# Antibody variants against a putative ArsR family regulator

The target was a putative ArsR family transcriptional regulator.

Target sequence: MGDMPHGVIHTEVKADLFKSMGHPARILVLEMLVSGPVTVSNLRDCTGLEASNLSQHLGILRRQRLIVPSRKDGRLFYELTSPEVRDVLEAAHGLLGTILNGGGMRQQNSRSDSSPGTAPASALTPAAQAAG

Starting antibody Fv, with heavy (HC) and light (LC) chains each numbered sequentially: VH: EVQLVQSGAEVKKPGASVKVSCKASGYTSDNIVIHWVRQAPGQGLEWIGGINSVLDITKYRQKFQGRVTMTADTSTSTVYMELSSLRSEDTAVYYCARIGIIDHGSLLVVVMDVWGQGTLVTVSS VL: DVQVTQSPSSLSASVGDRVTITCRSSQSLQESDGTQRLSWYLHKPGKAPQLLIYEASNRASGVPDRFSGSGSGTDFTLTISSLQPEDFATYYCMQLYEDPYTFGQGTKVEIK

The two are predicted to dock like this:
Amino acid sequence: MGDMPHGVIHTEVKADLFKSMGHPARILVLEMLVSGPVTVSNLRDCTGLEASNLSQHLGILRRQRLIVPSRKDGRLFYELTSPEVRDVLEAAHGLLGTILNGGGMRQQNSRSDSSPGTAPASALTPAAQAAG
Amino acid sequence: EVQLVQSGAEVKKPGASVKVSCKASGYTSDNIVIHWVRQAPGQGLEWIGGINSVLDITKYRQKFQGRVTMTADTSTSTVYMELSSLRSEDTAVYYCARIGIIDHGSLLVVVMDVWGQGTLVTVSS
Amino acid sequence: DVQVTQSPSSLSASVGDRVTITCRSSQSLQESDGTQRLSWYLHKPGKAPQLLIYEASNRASGVPDRFSGSGSGTDFTLTISSLQPEDFATYYCMQLYEDPYTFGQGTKVEIK
């Protein structure tokens, strides 16, 4: 029996990985954890989710080994299992930047006020429009 | 430096509605959860509710349920609180406050750290 | 609802005095993850509230060392080791353990 092609197994596993990440609440949790470990109660506060709903999302992420629970000094917290999780999120951010800003004809950043808000997922700083 | 800038003072009649805005300014992406707190004359601080604008989740204190609506316009980084069926006891200074993230040694902590300047709402006939 | 009660309601003090304010909760504010869900705020008329202490004992950024918080469970204390002219204000504790979030009634610190 020869070796099986590894690409077929990786396709289904990659699909499951992306499905497990594919919810706004789960993306928000992962983005919080990029900066460092966070207790469950602080994750609840920053998401505004009810405890049972947050627990379901954490369960999905944990089963896919994207996050790991730890307990230290009576504190329960989560952290990312691997720096590669950050890399996936950063790549998605960059891809959205390409999709939203690199479309050519419609790429006019018209933000010119002095009150910058939350940047779109694809933009880090609103650009002043240059004449051109 | 993050600032929350609220809309100006309002004078309303009983039974009317008021809509107060809270606009985030400064460089940051962590202004997604905004809470509202008020202080009536001679009284302490009272939590009204909060909104997560990314997940479109709201929480309201029970006494305001049915009279308060919180909404967000993410394109302008602005959150709104609308209070309807106003009564004289709704006269207060209304504050918005964000949930911020602080590095606390080996953990990140979420706190209500940045507050708007307050909006006086006066309800009188 | 979780109630938090401050003591005293007001006090008079001089610059340089040590001031102690207590906050008592109707139930424990310790989360199952170990977090103490109590904060302290300073509030002056015409100004926004200012965070002093989070998670019972941690000073917020820019808060002077004279402010300290302690306690756990149901009993918490804010201490100002040497009162300064800018510290005359009303102080509030706030629980973030469960909805609705609630504040203590406030402690007004006045100049003697």

All structures and binding effects described here were predicted by computation rather than measured.

## Variant 1

In HC V110->I + LC T35->I, the original valine lay against target N42 and C46, with a backbone hydrogen bond to N42. The threonine hydrogen-bonded to target S41 and R75. The variant scored far below the starting design, which remained the running best. It could not be placed reliably on the target. Losing the threonine hydroxyl was a plausible cause, although neither mutation was tested alone.

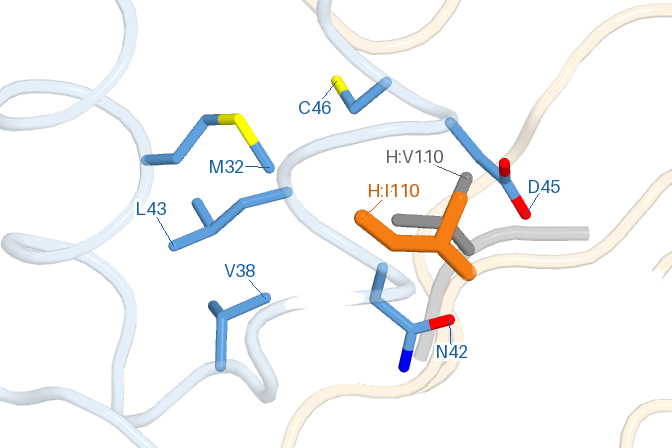
HC V110->I is shown near target M32, V38, N42 and C46, with the old side chain gray, the new one orange and the target blue. These views use one predicted model apiece and draw its polar contacts as dashes; the discussion ignores those that don't recur across predictions.

## Variant 2

HC D103->R + HC V110->F changed the same valine and an aspartate with no steady target contact. This pair scored above the start and became the running best. HC R103 hydrogen-bonded to the backbone of target S35, while HC F110 kept the valine's contacts and also reached M32 and V38. LC R37 lost a hydrogen bond to target N42. The gain may have come from the new bond, the ring's fit against nonpolar surface, or both.

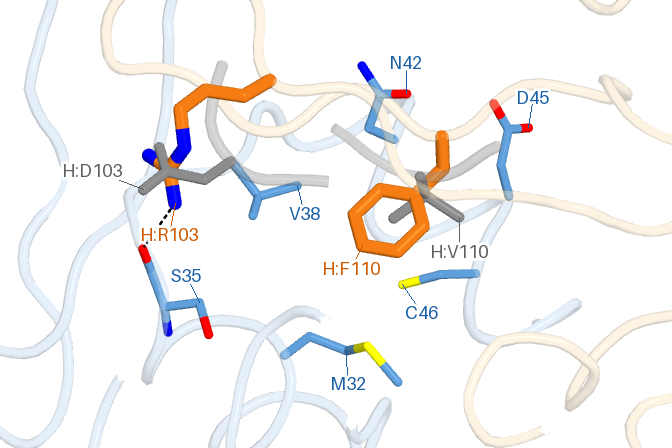
HC D103->R + HC V110->F is shown with target M32, S35, V38, N42 and C46.

## Variant 3

Next came HC S29->W + LC D33->F. The serine had no lasting contact. The aspartate touched target T39 and L76, hydrogen-bonded to S41 and the backbones of V40 and S41, and paired its own backbone with that of L76. The result scored far below the running best, and its binding geometry was uncertain. Phenylalanine cannot accept hydrogen bonds as a carboxylate does, so it probably dismantled this polar anchor.

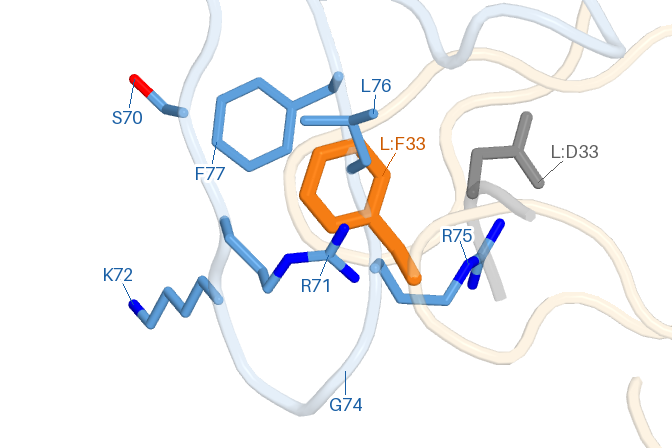
LC D33->F is laid onto the earlier design's pose, near target R71, G74, R75 and L76.

## Variant 4

HC S29->W + HC L108->W paired the same serine mutation with replacement of a leucine that rested on target S35, G36 and V38 and shared a backbone hydrogen bond with P37. Together they were expected to hurt binding greatly. HC W29 reached target L28 and E31. HC W108 kept most of the leucine's contacts and bonded to the target S35 backbone, but lost V38. The bonds from HC R103 to target S35 and LC T35 to target S41 also disappeared, suggesting that added bulk at either site disturbed the fit.

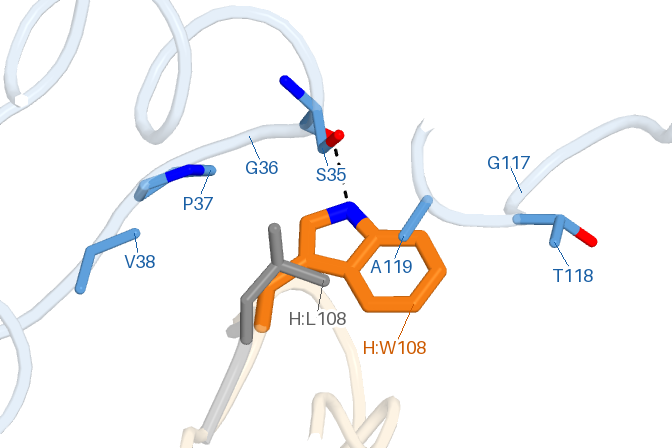
HC L108->W is shown with target S35, G36, P37 and V38.

## Variant 5

The single mutation LC Q30->L replaced a glutamine that had no steady partner on the target. It scored above the running best and was carried forward. The leucine had no steady partner either, so contacts did not explain the gain. An effect on the loop bearing LC D33 was one possibility.

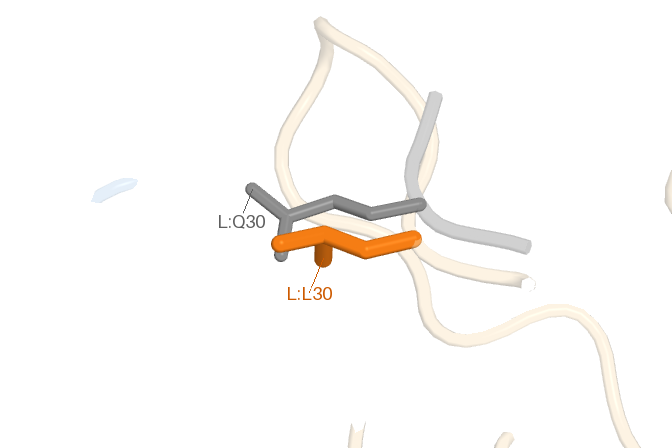
LC Q30->L is shown with no target residue close enough to draw.

## Variant 6

HC I57->L + LC D33->W altered an isoleucine touching target L49 and the aspartate bonded to target V40, S41 and L76. The combination scored far below the running best. No dependable model of the complex emerged. Because the HC mutation was conservative, suspicion fell mainly on putting a large ring in the aspartate's place.

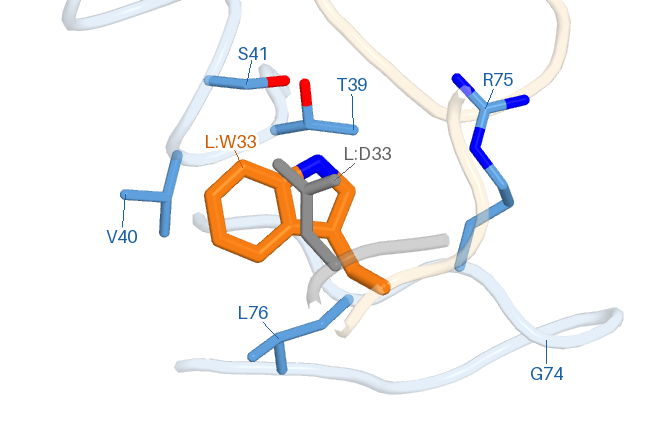
LC D33->W is laid onto the earlier design's pose, beside target T39, V40, S41 and L76.

## Variant 7

Before LC T35->Y + LC R37->A, the threonine bonded to target S41 and R75, while the arginine touched S41 and formed a salt bridge with D45, close to the like-charged R44. The mutations were expected to hurt binding severely. In a shifted pose, LC Y35 lay against target S41 and N42 and bonded to N42, but LC A37 made no steady contact. LC E55 lost its bond to target N42. Removing the original polar links probably cost more than any relief of charge repulsion returned.

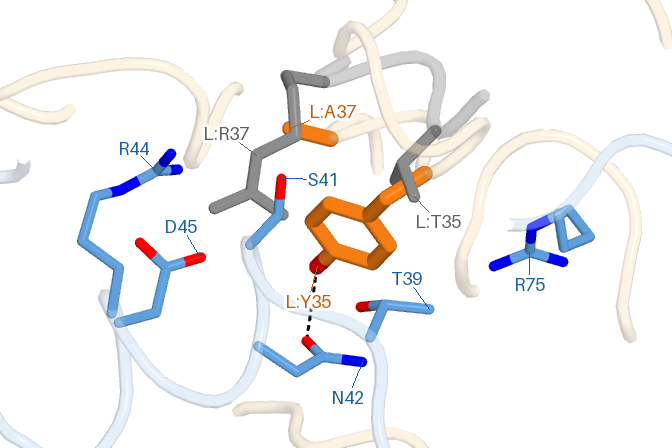
LC T35->Y + LC R37->A is shown with target S41, N42, R44, D45 and R75.

## Variant 8

HC Y27->W + LC G34->Y enlarged two peripheral residues: the tyrosine only grazed target Q129, and the glycine G74 and R75. This variant scored below the running best. HC W27 found no steady partner, whereas LC Y34 settled against target G74, R75 and L76. The added contacts did not account for the decline, though the LC loop may have needed glycine's backbone freedom.

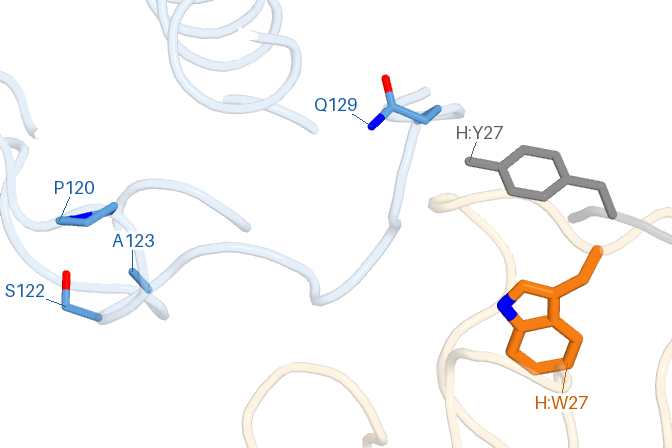
HC Y27->W is shown with target P120, S122, A123 and Q129.

## Variant 9

In HC S106->G + LC Y101->R, the outgoing serine made only slight contact with target P37, as did the tyrosine with D45. The pair was expected to help binding and became the new running best. The pose shifted, and LC R101 formed a salt bridge with target D45, while HC G106 still only brushed P37. HC L107 gained contact with target R75, and LC R37 a bond to the target S41 backbone. Charge pairing was a likely contributor, but its effect was not separated from the glycine's.

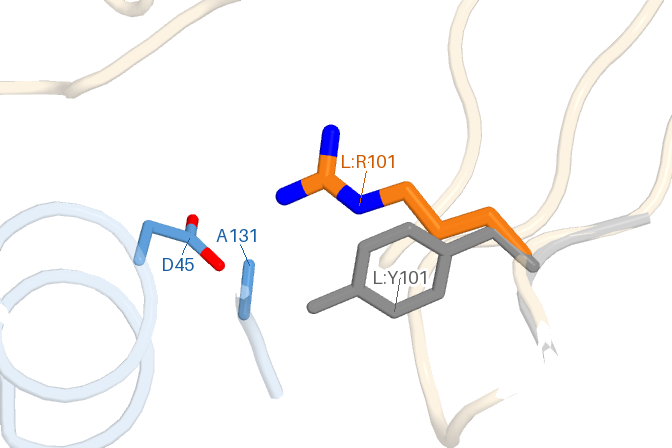
LC Y101->R is shown near target D45 and A131, with the old binder laid onto the new pose.

## Variant 10

LC D99->E lengthened an acidic side chain that had no steady target contact. It scored about level with the running best and was not kept. The pose moved and HC K59 met target E50, but the glutamate remained unengaged. Keeping the same charge outside the contact surface apparently mattered little.

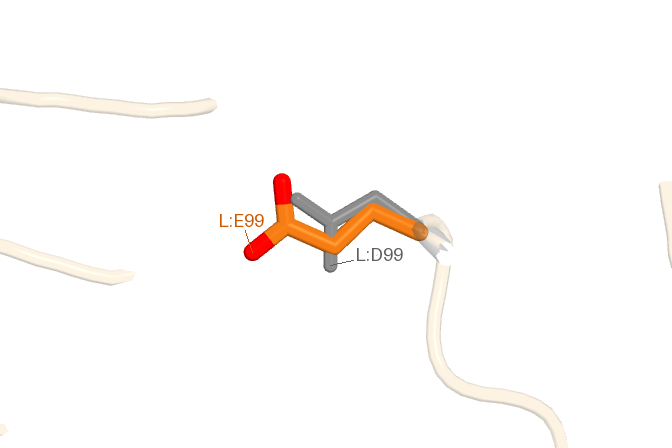
LC D99->E is shown with the old binder laid onto the new pose and no target residue nearby.

## Variant 11

HC L55->G + LC D33->Y removed a leucine seated against the helical target residues P24, A25 and L28, along with the aspartate bonded to V40, S41 and L76. The variant scored far below the running best and could not be positioned with confidence. Every aromatic replacement of LC D33 had now ended this way, each with a different companion mutation. That pattern implicated the aspartate, although losing the leucine's nonpolar surface could also have hurt.

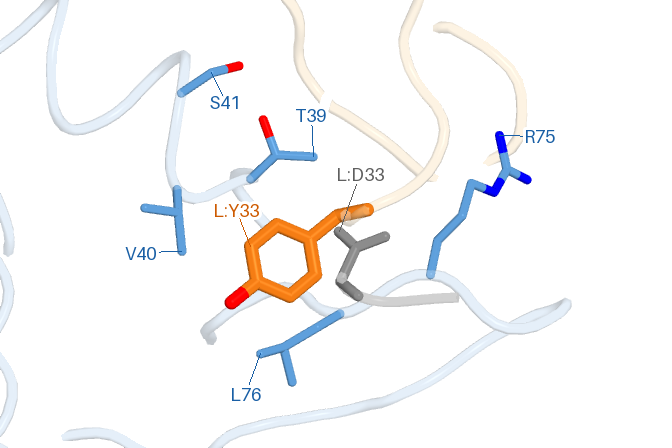
LC D33->Y is shown with target T39, V40, S41, R75 and L76.

## Variant 12

HC L108->S + LC E55->Y replaced the leucine lying along target S35 to V38 and a glutamate that hydrogen-bonded to target N42 and formed a salt bridge with R75. This pair was expected to hurt binding badly. In the shifted complex, HC S108 bonded to the target S35 and P37 backbones but lacked the leucine's packing. LC Y55 kept a bond to target N42 without the salt bridge, and HC F110 lost its backbone bond to N42. The remaining hydrogen bonds seemingly could not make up for lost packing and charge pairing.

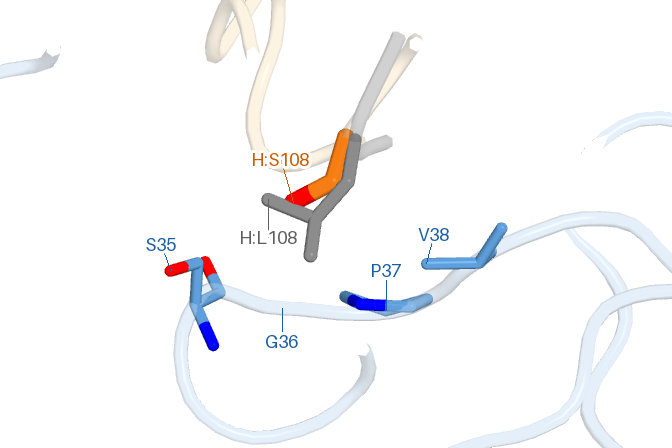
HC L108->S is shown beside target S35 to V38, with the old binder laid onto the new pose.

## Variant 13

HC K59->Y + LC R101->W exchanged two positive residues for aromatics. The lysine had bonded to the target G48 backbone, and the arginine had paired with target D45. The variant scored below the running best. With the pose altered, HC Y59 touched target G48 without bonding, and LC W101 only skimmed D45. LC R37 also lost its bond to the target S41 backbone. Any of these polar losses could have contributed.

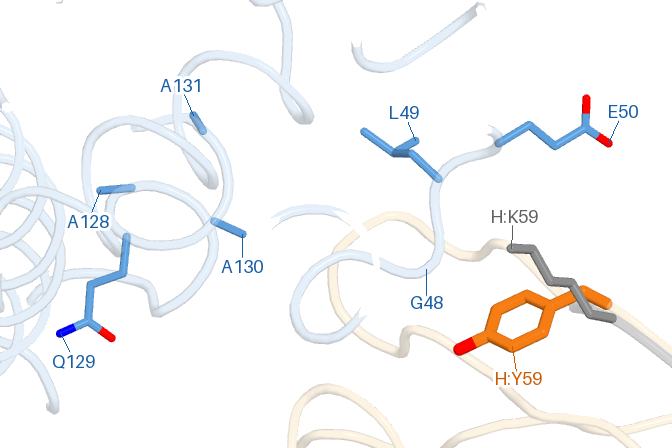
HC K59->Y is shown with target G48, L49 and E50.

## Variant 14

LC L96->S + LC E98->D changed a leucine in marginal contact with target D45 and a glutamate with no steady partner. The mutations were expected neither to help nor to hurt appreciably, and the running best stood. LC S96 just reached target R44, and LC D98 stayed free. Neither original side chain appeared essential, even though the pose shifted and LC R37 lost its bond to the target S41 backbone.

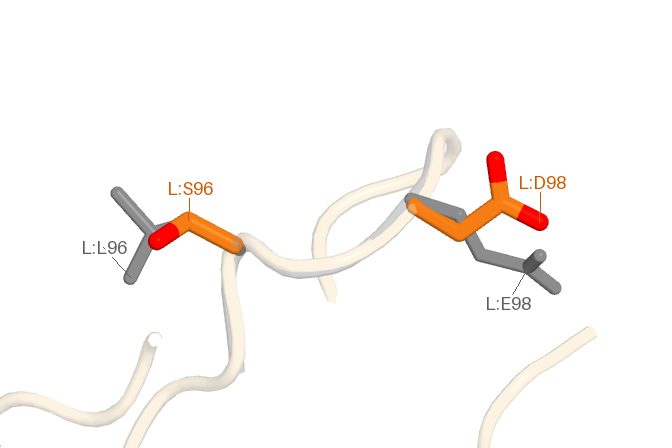
LC L96->S + LC E98->D is shown with the old binder laid onto the new pose and no target residue close enough to draw.

## Variant 15

In HC I57->E + HC F110->P, the isoleucine had touched target L49. The phenylalanine had covered target M32, V38, N42 and C46, with a backbone bond to N42. The variant scored about the same as the running best and was not adopted. The pose shifted, with HC E57 still against target L49 and HC P110 against N42, D45 and C46. New contacts from HC V33 to target T47 and G48 may have offset the losses. Neither an aromatic ring nor the backbone bond seemed indispensable at HC position 110.

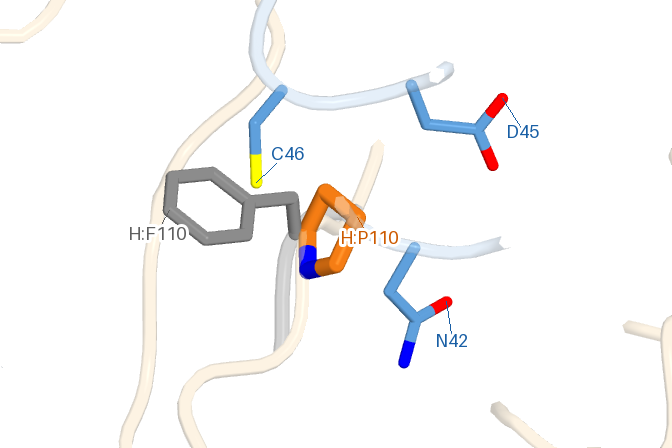
HC F110->P is shown near target N42, D45 and C46, with the old binder laid onto the new pose.

## Variant 16

HC K59->R replaced the lysine bonded to the target G48 backbone. It scored roughly even with the running best, which was retained. In a shifted pose, the arginine formed a salt bridge with target E50 instead, apparently trading one polar interaction for another of similar worth.

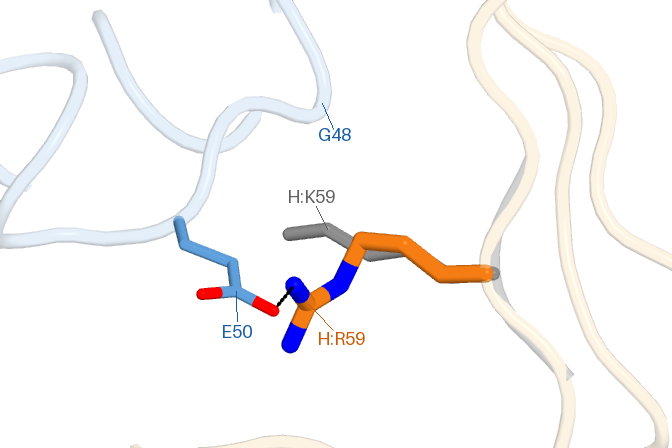
HC K59->R is shown near target G48 and E50, with the old binder laid onto the new pose.

## The overall best and what the predictions favor

Variant 9 was the overall best and scored far above the start. It carried HC D103->R + HC S106->G + HC V110->F + LC Q30->L + LC Y101->R, and its interface was predicted with confidence.

Final sequence: VH: EVQLVQSGAEVKKPGASVKVSCKASGYTSDNIVIHWVRQAPGQGLEWIGGINSVLDITKYRQKFQGRVTMTADTSTSTVYMELSSLRSEDTAVYYCARIGIIRHGGLLVFVMDVWGQGTLVTVSS VL: DVQVTQSPSSLSASVGDRVTITCRSSQSLLESDGTQRLSWYLHKPGKAPQLLIYEASNRASGVPDRFSGSGSGTDFTLTISSLQPEDFATYYCMQLYEDPRTFGQGTKVEIK

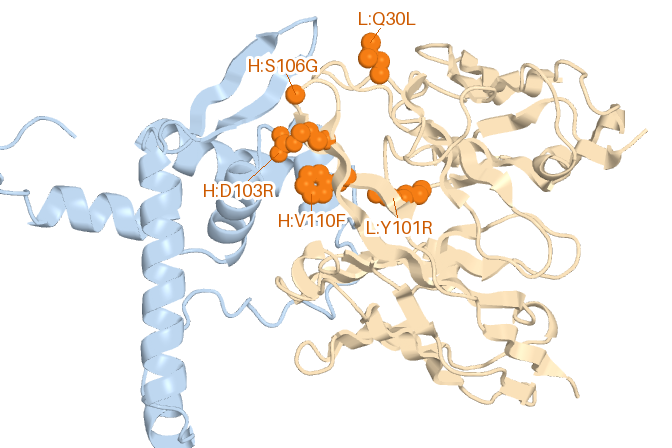
The final complex is shown with the target pale blue, the binder pale orange and the side chains that differ from the start as orange spheres.

The predictions favor a compact polar network around target V40 to D45. It includes a small carboxylate at LC 33 for V40 and S41, a small hydroxyl side chain at LC 35 for S41 and R75, positive charges at LC 37 and 101 for D45, and an acid at LC 55 for N42 and R75.

Beside this network, they favor nonpolar packing: HC L55 on target P24, A25 and L28, HC L107 on P37 and F77, and HC L108 along S35 to V38. HC 110 suits phenylalanine, with proline tolerated in one combination, and HC 59 accepts lysine or arginine. HC R103 adds a bond to the target backbone, while leucine is preferred to glutamine at LC 30 without steady contact.

They disfavor aromatics at LC 33 to 35, much larger or smaller residues at HC 108, and removal of the salt bridges to target D45 and R75. Because most mutations came in pairs, these preferences for individual positions remain largely inferences.